# Tuning a minibinder against a DNA base-flipping protein

The target, a DNA base-flipping protein from Enterobacterales: MDSYDSSPEPLPDTFPVRVWQIVASIPEGYVTTYGDVARLAGSPRAARQVGGVLRRLPEGSTLPWHRVVNRHGAISLTGPDLQRQRQALLSEGVQVSGSGKIDMQKYRWIY

The starting design, an 86-residue minibinder: GPLDLDDLFSYVGVYRDLETGQPVYVTVRRATDRIFIFILDSDDPARPLDFFSIPLDDEAAFRAILARYGVPAARIDELWAAVQAQ

Computed backbone of the complex, before any changes:
């Protein structure tokens, strides 16, 4: 593929790209679930695959992966990773229990 | 709407990261009050390289990011105008 083209080339339309676009769109102060992201990406049964995409983000990524939680409204990670995600959400004004639970009636992204 | 994925790809091109030499897809999307810029590996579009979210009115950041990835100034002018016109 040449480095310069006055006409657009076909866009990469892959599941990971769809996941990134959806996650980028979650506003600060809100959360959604892996299942909601999968549904929005057109693959409603692929919640586990959404998790895989987010785990493979480059180090230092500013994509707000921390705004994605499991179907129970809880952080799926454990130990230091749970605390890292929890702190990111707290800094955005999302209340998160010590065990990583979130009141989804209050904080779930409505799109 | 804000989740229309077809709109997300209207401003894509193939360029080259001037810092690394990496060939990349560059995509630009306007959200309500933000501009999203996605940088994808042109040899493996399933592999993300970077993402930027900037204020809609931050032309300096828009130009600096796109210039770093090898987008020519004339193309940056076109993309800026298109983003602002949405």
């Amino acid at each position: 593929m040449d480095s310069y083209d006055s006409s657009p080339e076909p866009l990469p339309d892959t599941f990971p790209v769809r996941v990134w676009q959806i996650v980028a769109s979650i506003p600060e102060g809100y959360v959604t679930t892996y299942g909601d992201v999968a549904r929005l990406a057109g693959s409603p049964r692929a919640a586990r695959q959404v998790g895989g995409v987010l785990r493979r983000l480059p180090e230092g990524s500013t994509l707000p992966w921390h705004r994605v939680v499991n179907r129970h409204g809880a952080i799926s990670l454990t130990g230091p990773d749970l605390q890292r995600q929890r702190q990111a959400l707290l800094s955005e004004g999302v209340q998160v229990s010590g065990s990583g639970k979130i009141d989804m009636q209050k904080y779930r992204w409505i799109y | 709407g804000p989740l229309d994925l077809d709109d997300l790809f209207s401003y894509v091109g193939v360029y080259r990261d001037l810092e690394t030499g990496q060939p990349v897809y560059v995509t630009v999307r306007r959200a309500t009050d933000r501009i999203f810029i996605f940088i994808l590996d042109s040899d493996d579009p399933a592999r993300p390289l970077d993402f930027f979210s900037i204020p809609l009115d931050d032309e300096a950041a828009f130009r600096a990011i796109l210039a770093r990835y090898g987008v020519p100034a004339a193309r940056i002018d076109e993309l800026w105008a298109a983003v602002q016109a949405q």

The site centres on a target helix bearing Pro16, Val17, Trp20, Gln21, Ile22, Ala24 and Ser25. Around it lie target loops that present Leu11 and Pro12 in one stretch and Leu57, Thr62 and Leu63 in another. The binder meets this surface with four strands, several loops and its first helix.

All structures and outcomes here come from computational predictions assessed at the interface, and none is measured. Each mutant is made from, and compared with, the best design so far, initially the starting design.

## Leu40Glu

Is Leu40Glu predicted to be neutral as far as binding goes?

Result: No, it is predicted to be detrimental. Binder Leu40, on the third strand, rests against target Trp20. With glutamate there, the binder cannot be placed reliably, perhaps because burying a charge beside the indole ring is costly.

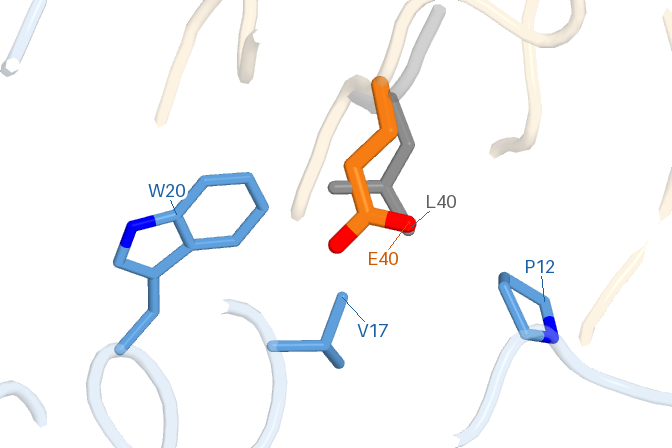
Leu40Glu, with the old side chain in gray, the new one in orange and target Pro12, Val17 and Trp20 in blue. Each close-up shows one of several predicted models, with close polar atoms joined by dashes; the text counts only contacts that most of the models share.

## Phe38Tyr

Is weaker binding expected from the Phe38Tyr mutant?

Result: Yes, weaker binding is predicted. Binder Phe38, also on the third strand, nestles against target Trp20, Gln21 and Ala24. Tyrosine adds only a hydroxyl, yet no dependable binding arrangement emerges. The site may lack room or a hydrogen-bond partner for that group.

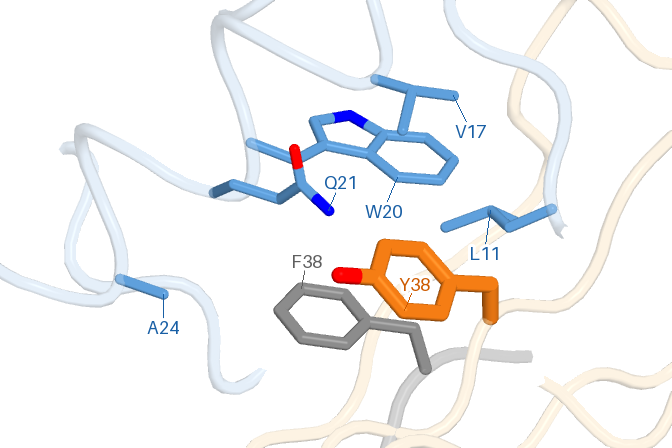
Phe38Tyr beside target Val17, Trp20, Gln21 and Ala24.

## Tyr15Glu and Leu40Lys

Hypothetically, would Tyr15Glu with Leu40Lys make predicted binding worse or better?

Result: Worse, by prediction. Binder Tyr15 only grazes target Ser3, whereas binder Leu40 lies against target Trp20. A charge at position 40 is again the natural suspect, but the mutant's placement is uncertain and neither edit is tested alone.

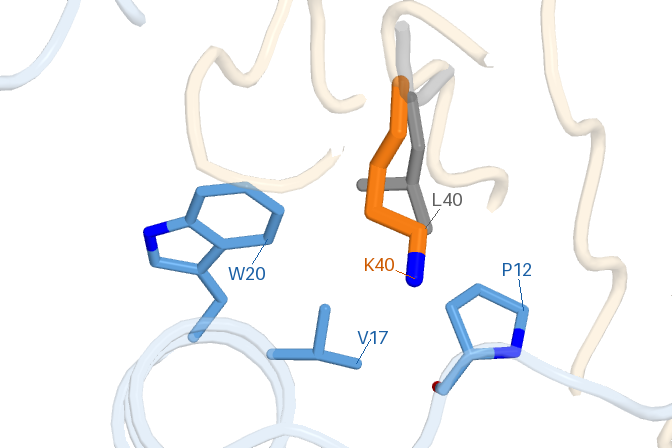
Leu40Lys beside target Pro12, Val17 and Trp20.

## Phe38Gln

Does Phe38Gln leave predicted binding unchanged?

Result: No, predicted binding goes down. A flexible amide replaces the ring that meets target Trp20, Gln21 and Ala24, and the binder finds no convincing seat. Together with the tyrosine mutant, this suggests that the spot prefers a wholly nonpolar side chain.

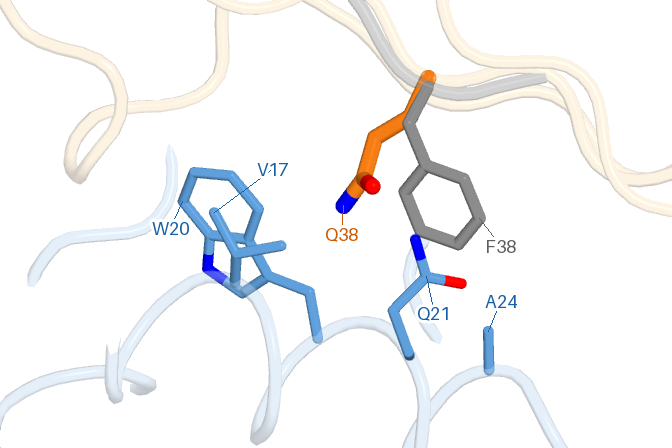
Phe38Gln beside target Val17, Trp20, Gln21 and Ala24.

## Arg29Phe

Would you expect Arg29Phe to destabilise the complex?

Result: No, predicted stability stays about the same, although the mutant's position on the target is doubtful. Binder Arg29, on the second strand, hydrogen-bonds to target Ser25. A phenyl ring cannot do that, so the bond may be dispensable. The starting design remains the best design so far.

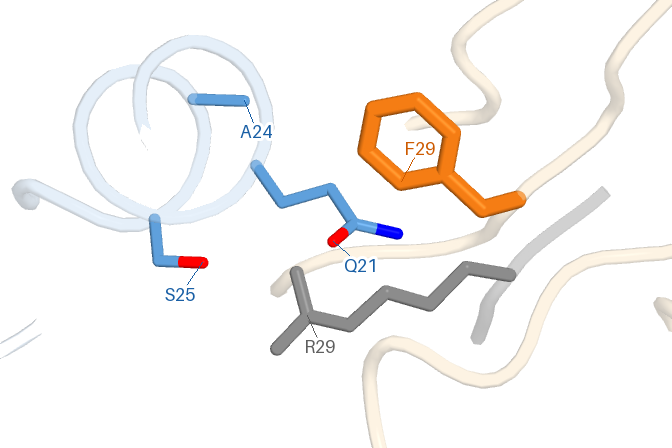
Arg29Phe beside target Gln21, Ala24 and Ser25.

## Pro2Tyr and Phe36Gly

Can you tell whether Pro2Tyr with Phe36Gly damages the interface?

Result: Yes, binding is expected to suffer. Binder Pro2, in the first helix, has no lasting target contact, while binder Phe36, on the third strand, covers target Ala24 and Ser25. Glycine removes that cover and may loosen the strand, but no trustworthy model of the pair emerges, and their effects cannot be separated.

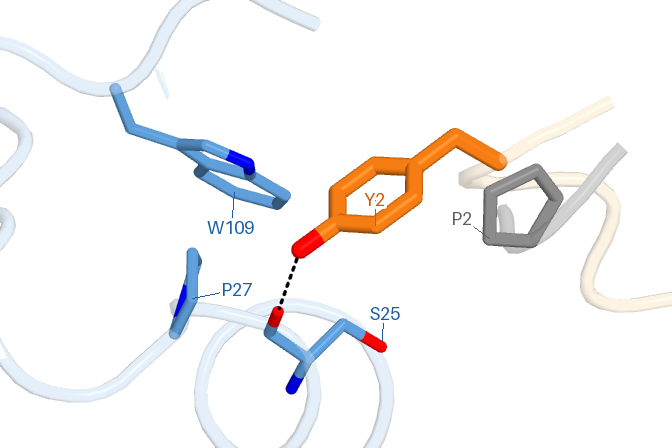
Pro2Tyr near target Ser25, Pro27 and Trp109.

## Leu40Ile

Is Leu40Ile a neutral change for predicted binding?

Result: No, it is predicted to be beneficial. The side chain trades its contact with target Trp20 for one with Val17. Elsewhere, binder Arg29 gains a hydrogen bond to target Gln21, binder Pro45 a backbone hydrogen bond to target Thr14, and binder Pro48 a contact with target Pro16. Isoleucine stays hydrophobic but branches nearer the backbone, which suits strands and may seat the sheet better. This edit is carried forward.

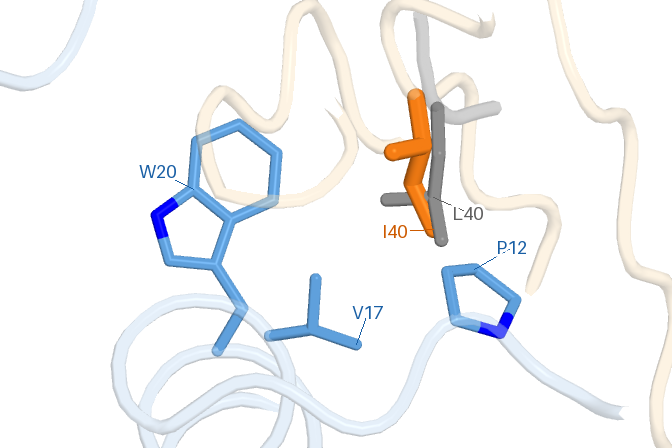
Leu40Ile beside target Pro12, Val17 and Trp20.

## Ala31Tyr

Is the Ala31Tyr mutant expected to bind less well than the best design so far?

Result: No, comparable binding is predicted. The loop alanine has no regular partner, whereas tyrosine reaches target Ser25, and binder Pro48 picks up target Val17. These extra contacts apparently add little, and the edit is not kept.

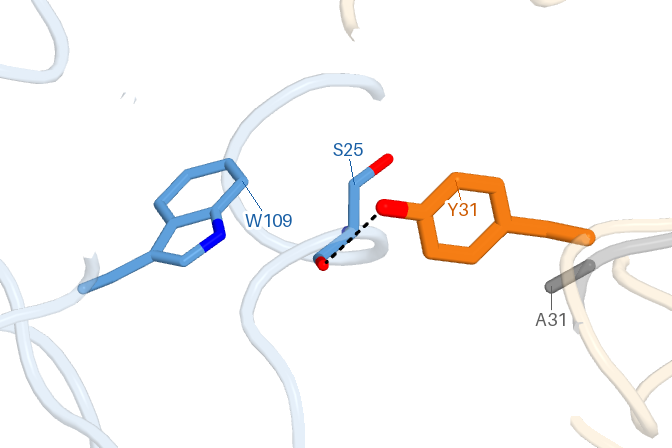
Ala31Tyr near target Ser25 and Trp109.

## Leu5Arg

Would Leu5Arg be predicted to make this a worse binder or a better one?

Result: Worse, as modelled. Binder Leu5, in the first helix, leans on target Arg18 and Ile22, while arginine holds no stable contact. The first helix gains contacts with target Trp109 and Gln21, but those that binder Arg29, Pro45 and Pro48 acquired with Leu40Ile disappear. Repulsion from target Arg18 is a plausible cause.

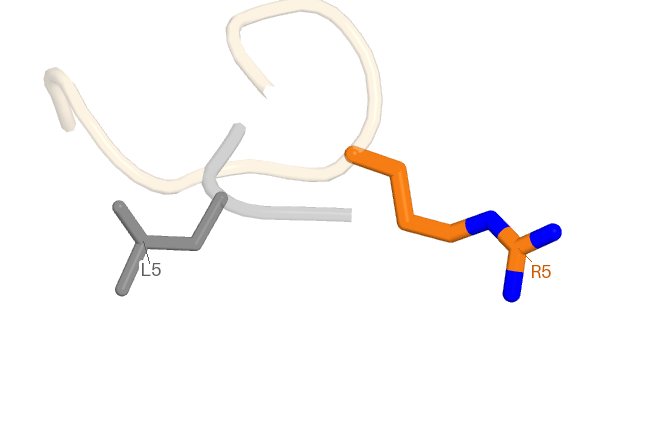
Leu5Arg, with no target residue close enough to be drawn.

## Pro48Leu

Does Pro48Leu leave computed binding unchanged?

Result: No, computed binding goes up greatly. Proline in this binder loop touches target Pro16 and Trp20; leucine keeps Trp20 and reaches target Leu57. Binder Ile40 also moves from target Val17 to Trp20. Closer hydrophobic enclosure of the tryptophan may explain the gain, which comes despite binder Phe9 leaving target Leu11 and the loss of the backbone bond to target Thr14. Pro48Leu joins Leu40Ile in the best design so far.

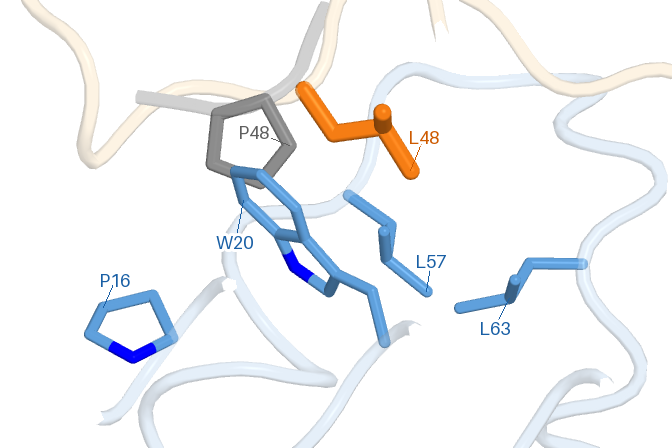
Pro48Leu beside target Pro16, Trp20, Leu57 and Leu63.

## Leu3Met

Would you expect Leu3Met to make the complex less stable?

Result: No, its stability is expected to stay about level. Binder Leu3, in the first helix, touches the target's Leu40, Trp109 and Tyr111. Methionine retains these, adds target Ile22 and forms a backbone-to-backbone hydrogen bond with target Leu40. More contacts bring no clear benefit here, and leucine stays.

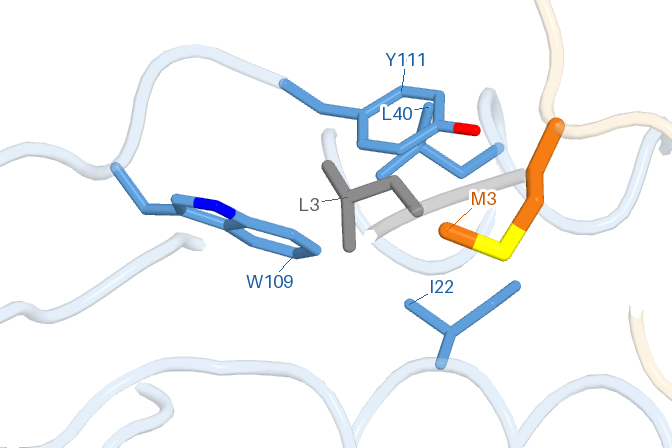
Leu3Met beside target Ile22, Leu40, Trp109 and Tyr111.

## Leu5Met and Phe36Gly

Could you say whether Leu5Met with Phe36Gly harms the interface?

Result: Yes, predicted binding suffers severely. Binder position 5 exchanges target Arg18 for Ile22, glycine gives up the ring's contacts with target Ala24 and Ser25, and binder Arg29 loses its bond to target Gln21. Both mutants containing Phe36Gly fare poorly, which points to the missing ring, though that edit is never isolated.

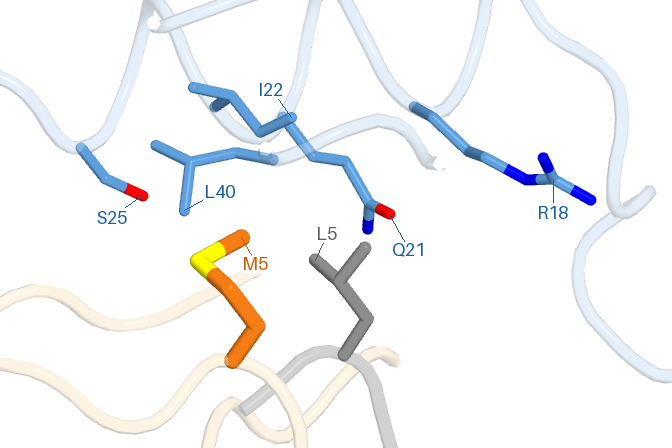
Leu5Met near target Arg18, Gln21 and Ile22.

## Leu5Glu

Is Leu5Glu neutral as far as modelled binding goes?

Result: Yes, it is modelled as roughly neutral. Glutamate abandons leucine's contact with target Arg18, while binder Leu3 moves from target Trp109 and Tyr111 to Arg18, Gln21 and Ile22, possibly compensating. Leucine thus seems replaceable, and the earlier arginine may have suffered for its positive charge, albeit in a different background. The edit is not retained.

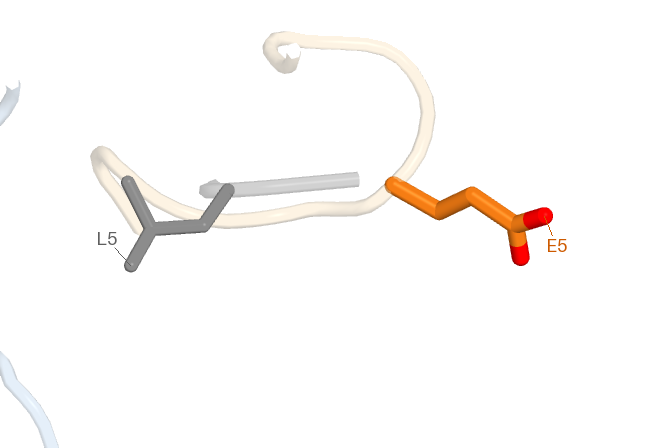
Leu5Glu, with no target residue near enough to appear.

## Val14Phe and Arg29Asn

Is poorer binding to be expected from Val14Phe with Arg29Asn?

Result: Yes, poorer binding is expected. On the first strand, phenylalanine makes fuller contact with target Glu9 than valine does. The shorter asparagine keeps the hydrogen bond to target Ser25 but not to Gln21. The binder shifts, and its Leu3, Thr27 and Phe36 part from target Trp109, Leu11 and Ser25, respectively. Either edit could be responsible.

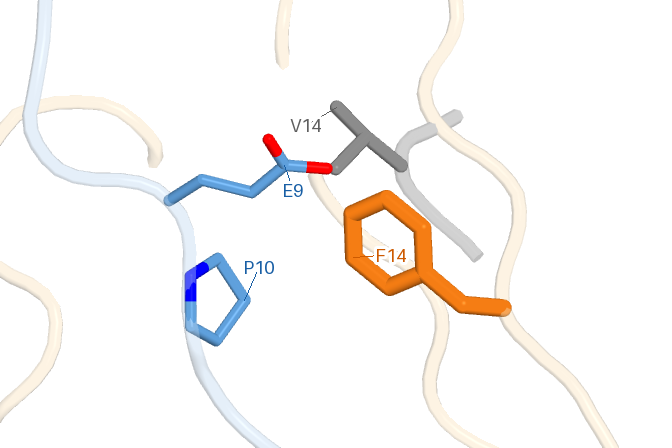
Val14Phe beside target Glu9 and Pro10.

## Tyr25Phe

Hypothetically, would Tyr25Phe worsen modelled binding or improve it?

Result: Neither, according to the prediction. Both rings rest on target Pro12 from the second strand, so the hydroxyl seems unimportant. Binder Leu3 again leaves target Trp109 and Tyr111, this time for Ile22, without evident cost. Tyrosine stays.

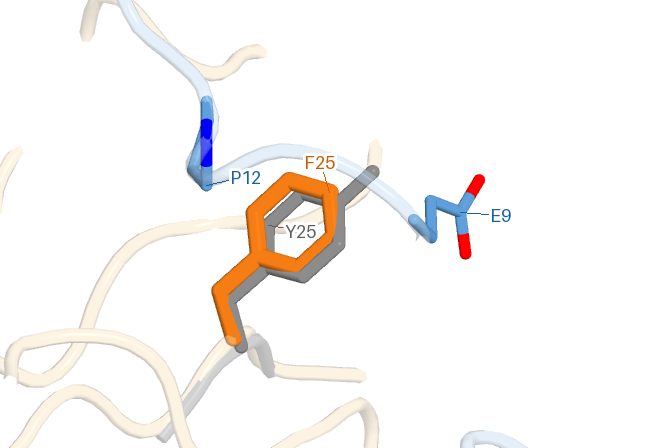
Tyr25Phe beside target Glu9 and Pro12.

## Thr27Leu and Ala46Asp

Do Thr27Leu and Ala46Asp leave predicted binding unchanged?

Result: No, predicted binding goes up. On the second strand, threonine sits against target Leu11, whereas leucine only brushes Leu11 and Gln21. In the loop, aspartate keeps alanine's contact with target Pro16. The binder shifts, its Arg29 settling against target Gln21 and its Leu3 leaving target Tyr111. These contacts do not clearly explain the gain, though attraction between the aspartate and nearby target Arg56 is conceivable. Both edits are carried forward, with the credit undivided.

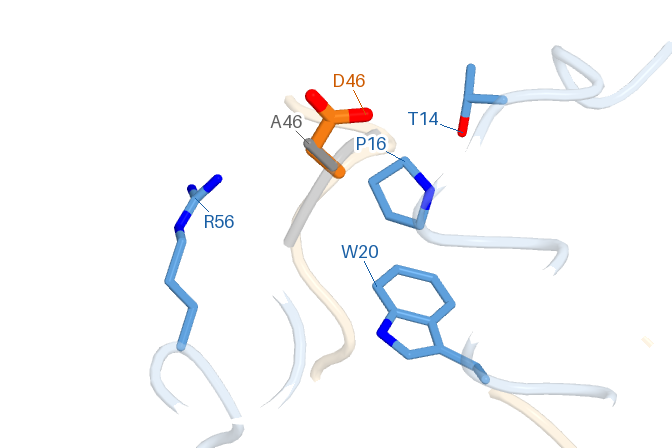
Ala46Asp near target Thr14, Pro16, Trp20 and Arg56.

## Asp44Thr and Arg47Tyr

Would you expect Asp44Thr with Arg47Tyr to destabilise the complex?

Result: Yes, the complex is expected to be destabilised. At binder loop position 44, both residues merely skim target Arg56. Binder position 47 swaps a faint touch on target Trp20 for contact with Pro58. Binder Leu5 and Tyr15 gain contacts, but binder Tyr25 loses target Pro12. That loss, or the removal of a negative charge near target Arg56, might account for the decline.

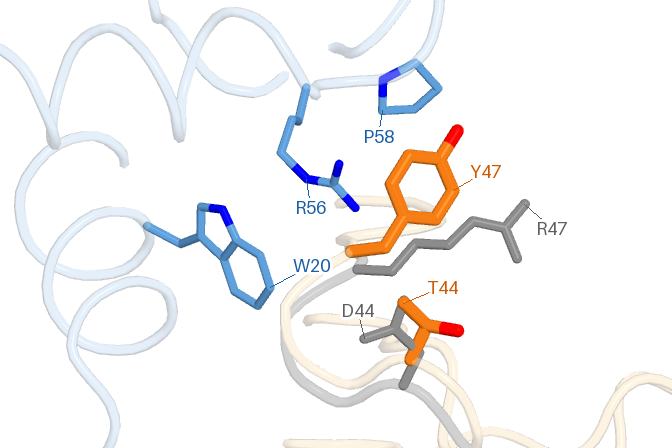
Arg47Tyr and Asp44Thr near target Trp20, Arg56 and Pro58.

## Pro45Tyr and Phe51Ser

Can you tell whether Pro45Tyr with Phe51Ser damages the interface?

Result: Yes, computed binding suffers greatly. Binder Phe51, on the fourth strand, fits against target Ala24, Thr62 and Leu63. Serine preserves the backbone hydrogen bond to target Thr62 and adds another bond to it, but the packing vanishes. Tyrosine at loop position 45 firms up a light contact with target Pro12. The lost phenyl ring is the likelier cause, though the tyrosine may contribute.

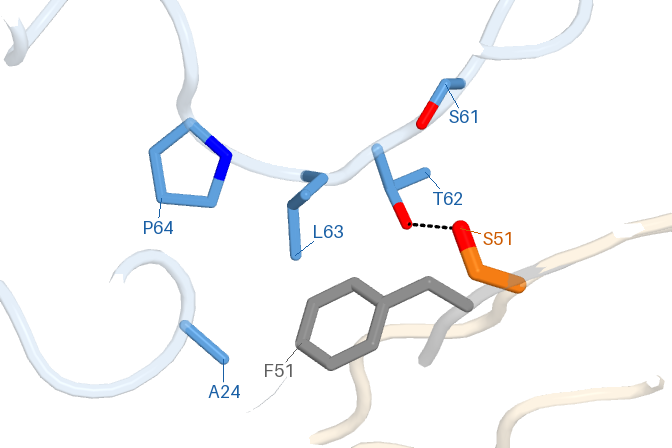
Phe51Ser beside target Ala24, Thr62, Leu63 and Pro64.

## Ile40Leu

Is Ile40Leu, which restores the starting residue, predicted to be neutral?

Result: No, it is predicted to be detrimental. Both isomers touch target Trp20, and the mutant even adds contacts from binder Leu5 to target Arg18 and from binder Leu27 to target Leu11. The contacts therefore do not explain the drop, but it agrees with the earlier preference for isoleucine, which stays.

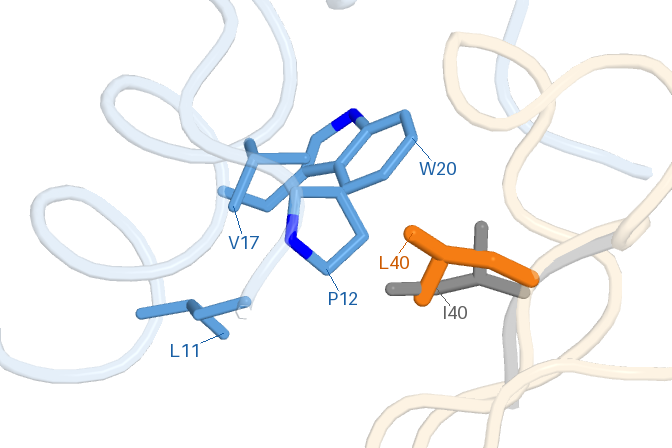
Ile40Leu beside target Leu11, Pro12, Val17 and Trp20.

## Leu40Ile, Pro48Leu, Thr27Leu and Ala46Asp together

The best design overall carries these four edits. It is predicted to bind far better than the starting design, and its interface is modelled with confidence.

Its sequence: GPLDLDDLFSYVGVYRDLETGQPVYVLVRRATDRIFIFIIDSDDPDRLLDFFSIPLDDEAAFRAILARYGVPAARIDELWAAVQAQ

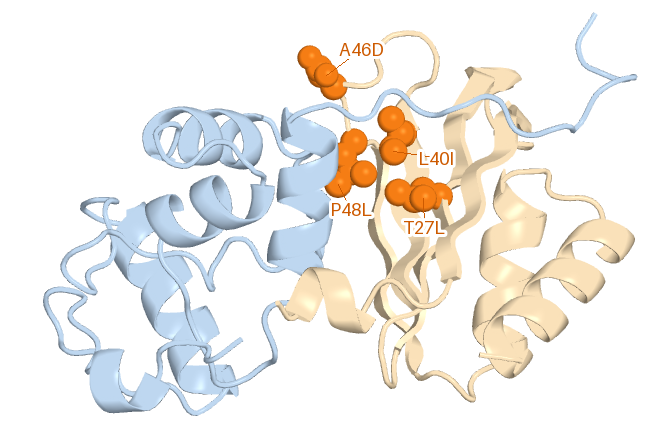
The whole final complex, with the target in pale blue, the binder in pale orange and the side chains that differ from the start as orange spheres.

## What this target wants from a binder

The predictions favor a nonpolar surface around target Trp20 and Ala24. On the binder, that means phenylalanine at 38, isoleucine over leucine at 40, and leucine over proline at 48, the single edit with the largest predicted gain. They also favor keeping binder Phe36 over target Ala24 and Ser25, and binder Phe51 against target Thr62 and Leu63, although that evidence comes from paired edits. Binder Leu27 and Asp46 are favored as a pair.

Other binder positions are more forgiving: methionine at 3, glutamate at 5, phenylalanine at 25 and tyrosine at 31 change little, even where they add contacts. The predictions argue against a charge at binder position 40, a polar group at 38, arginine at 5, and shrinking the rings at 36 or 51, even in exchange for a hydrogen bond.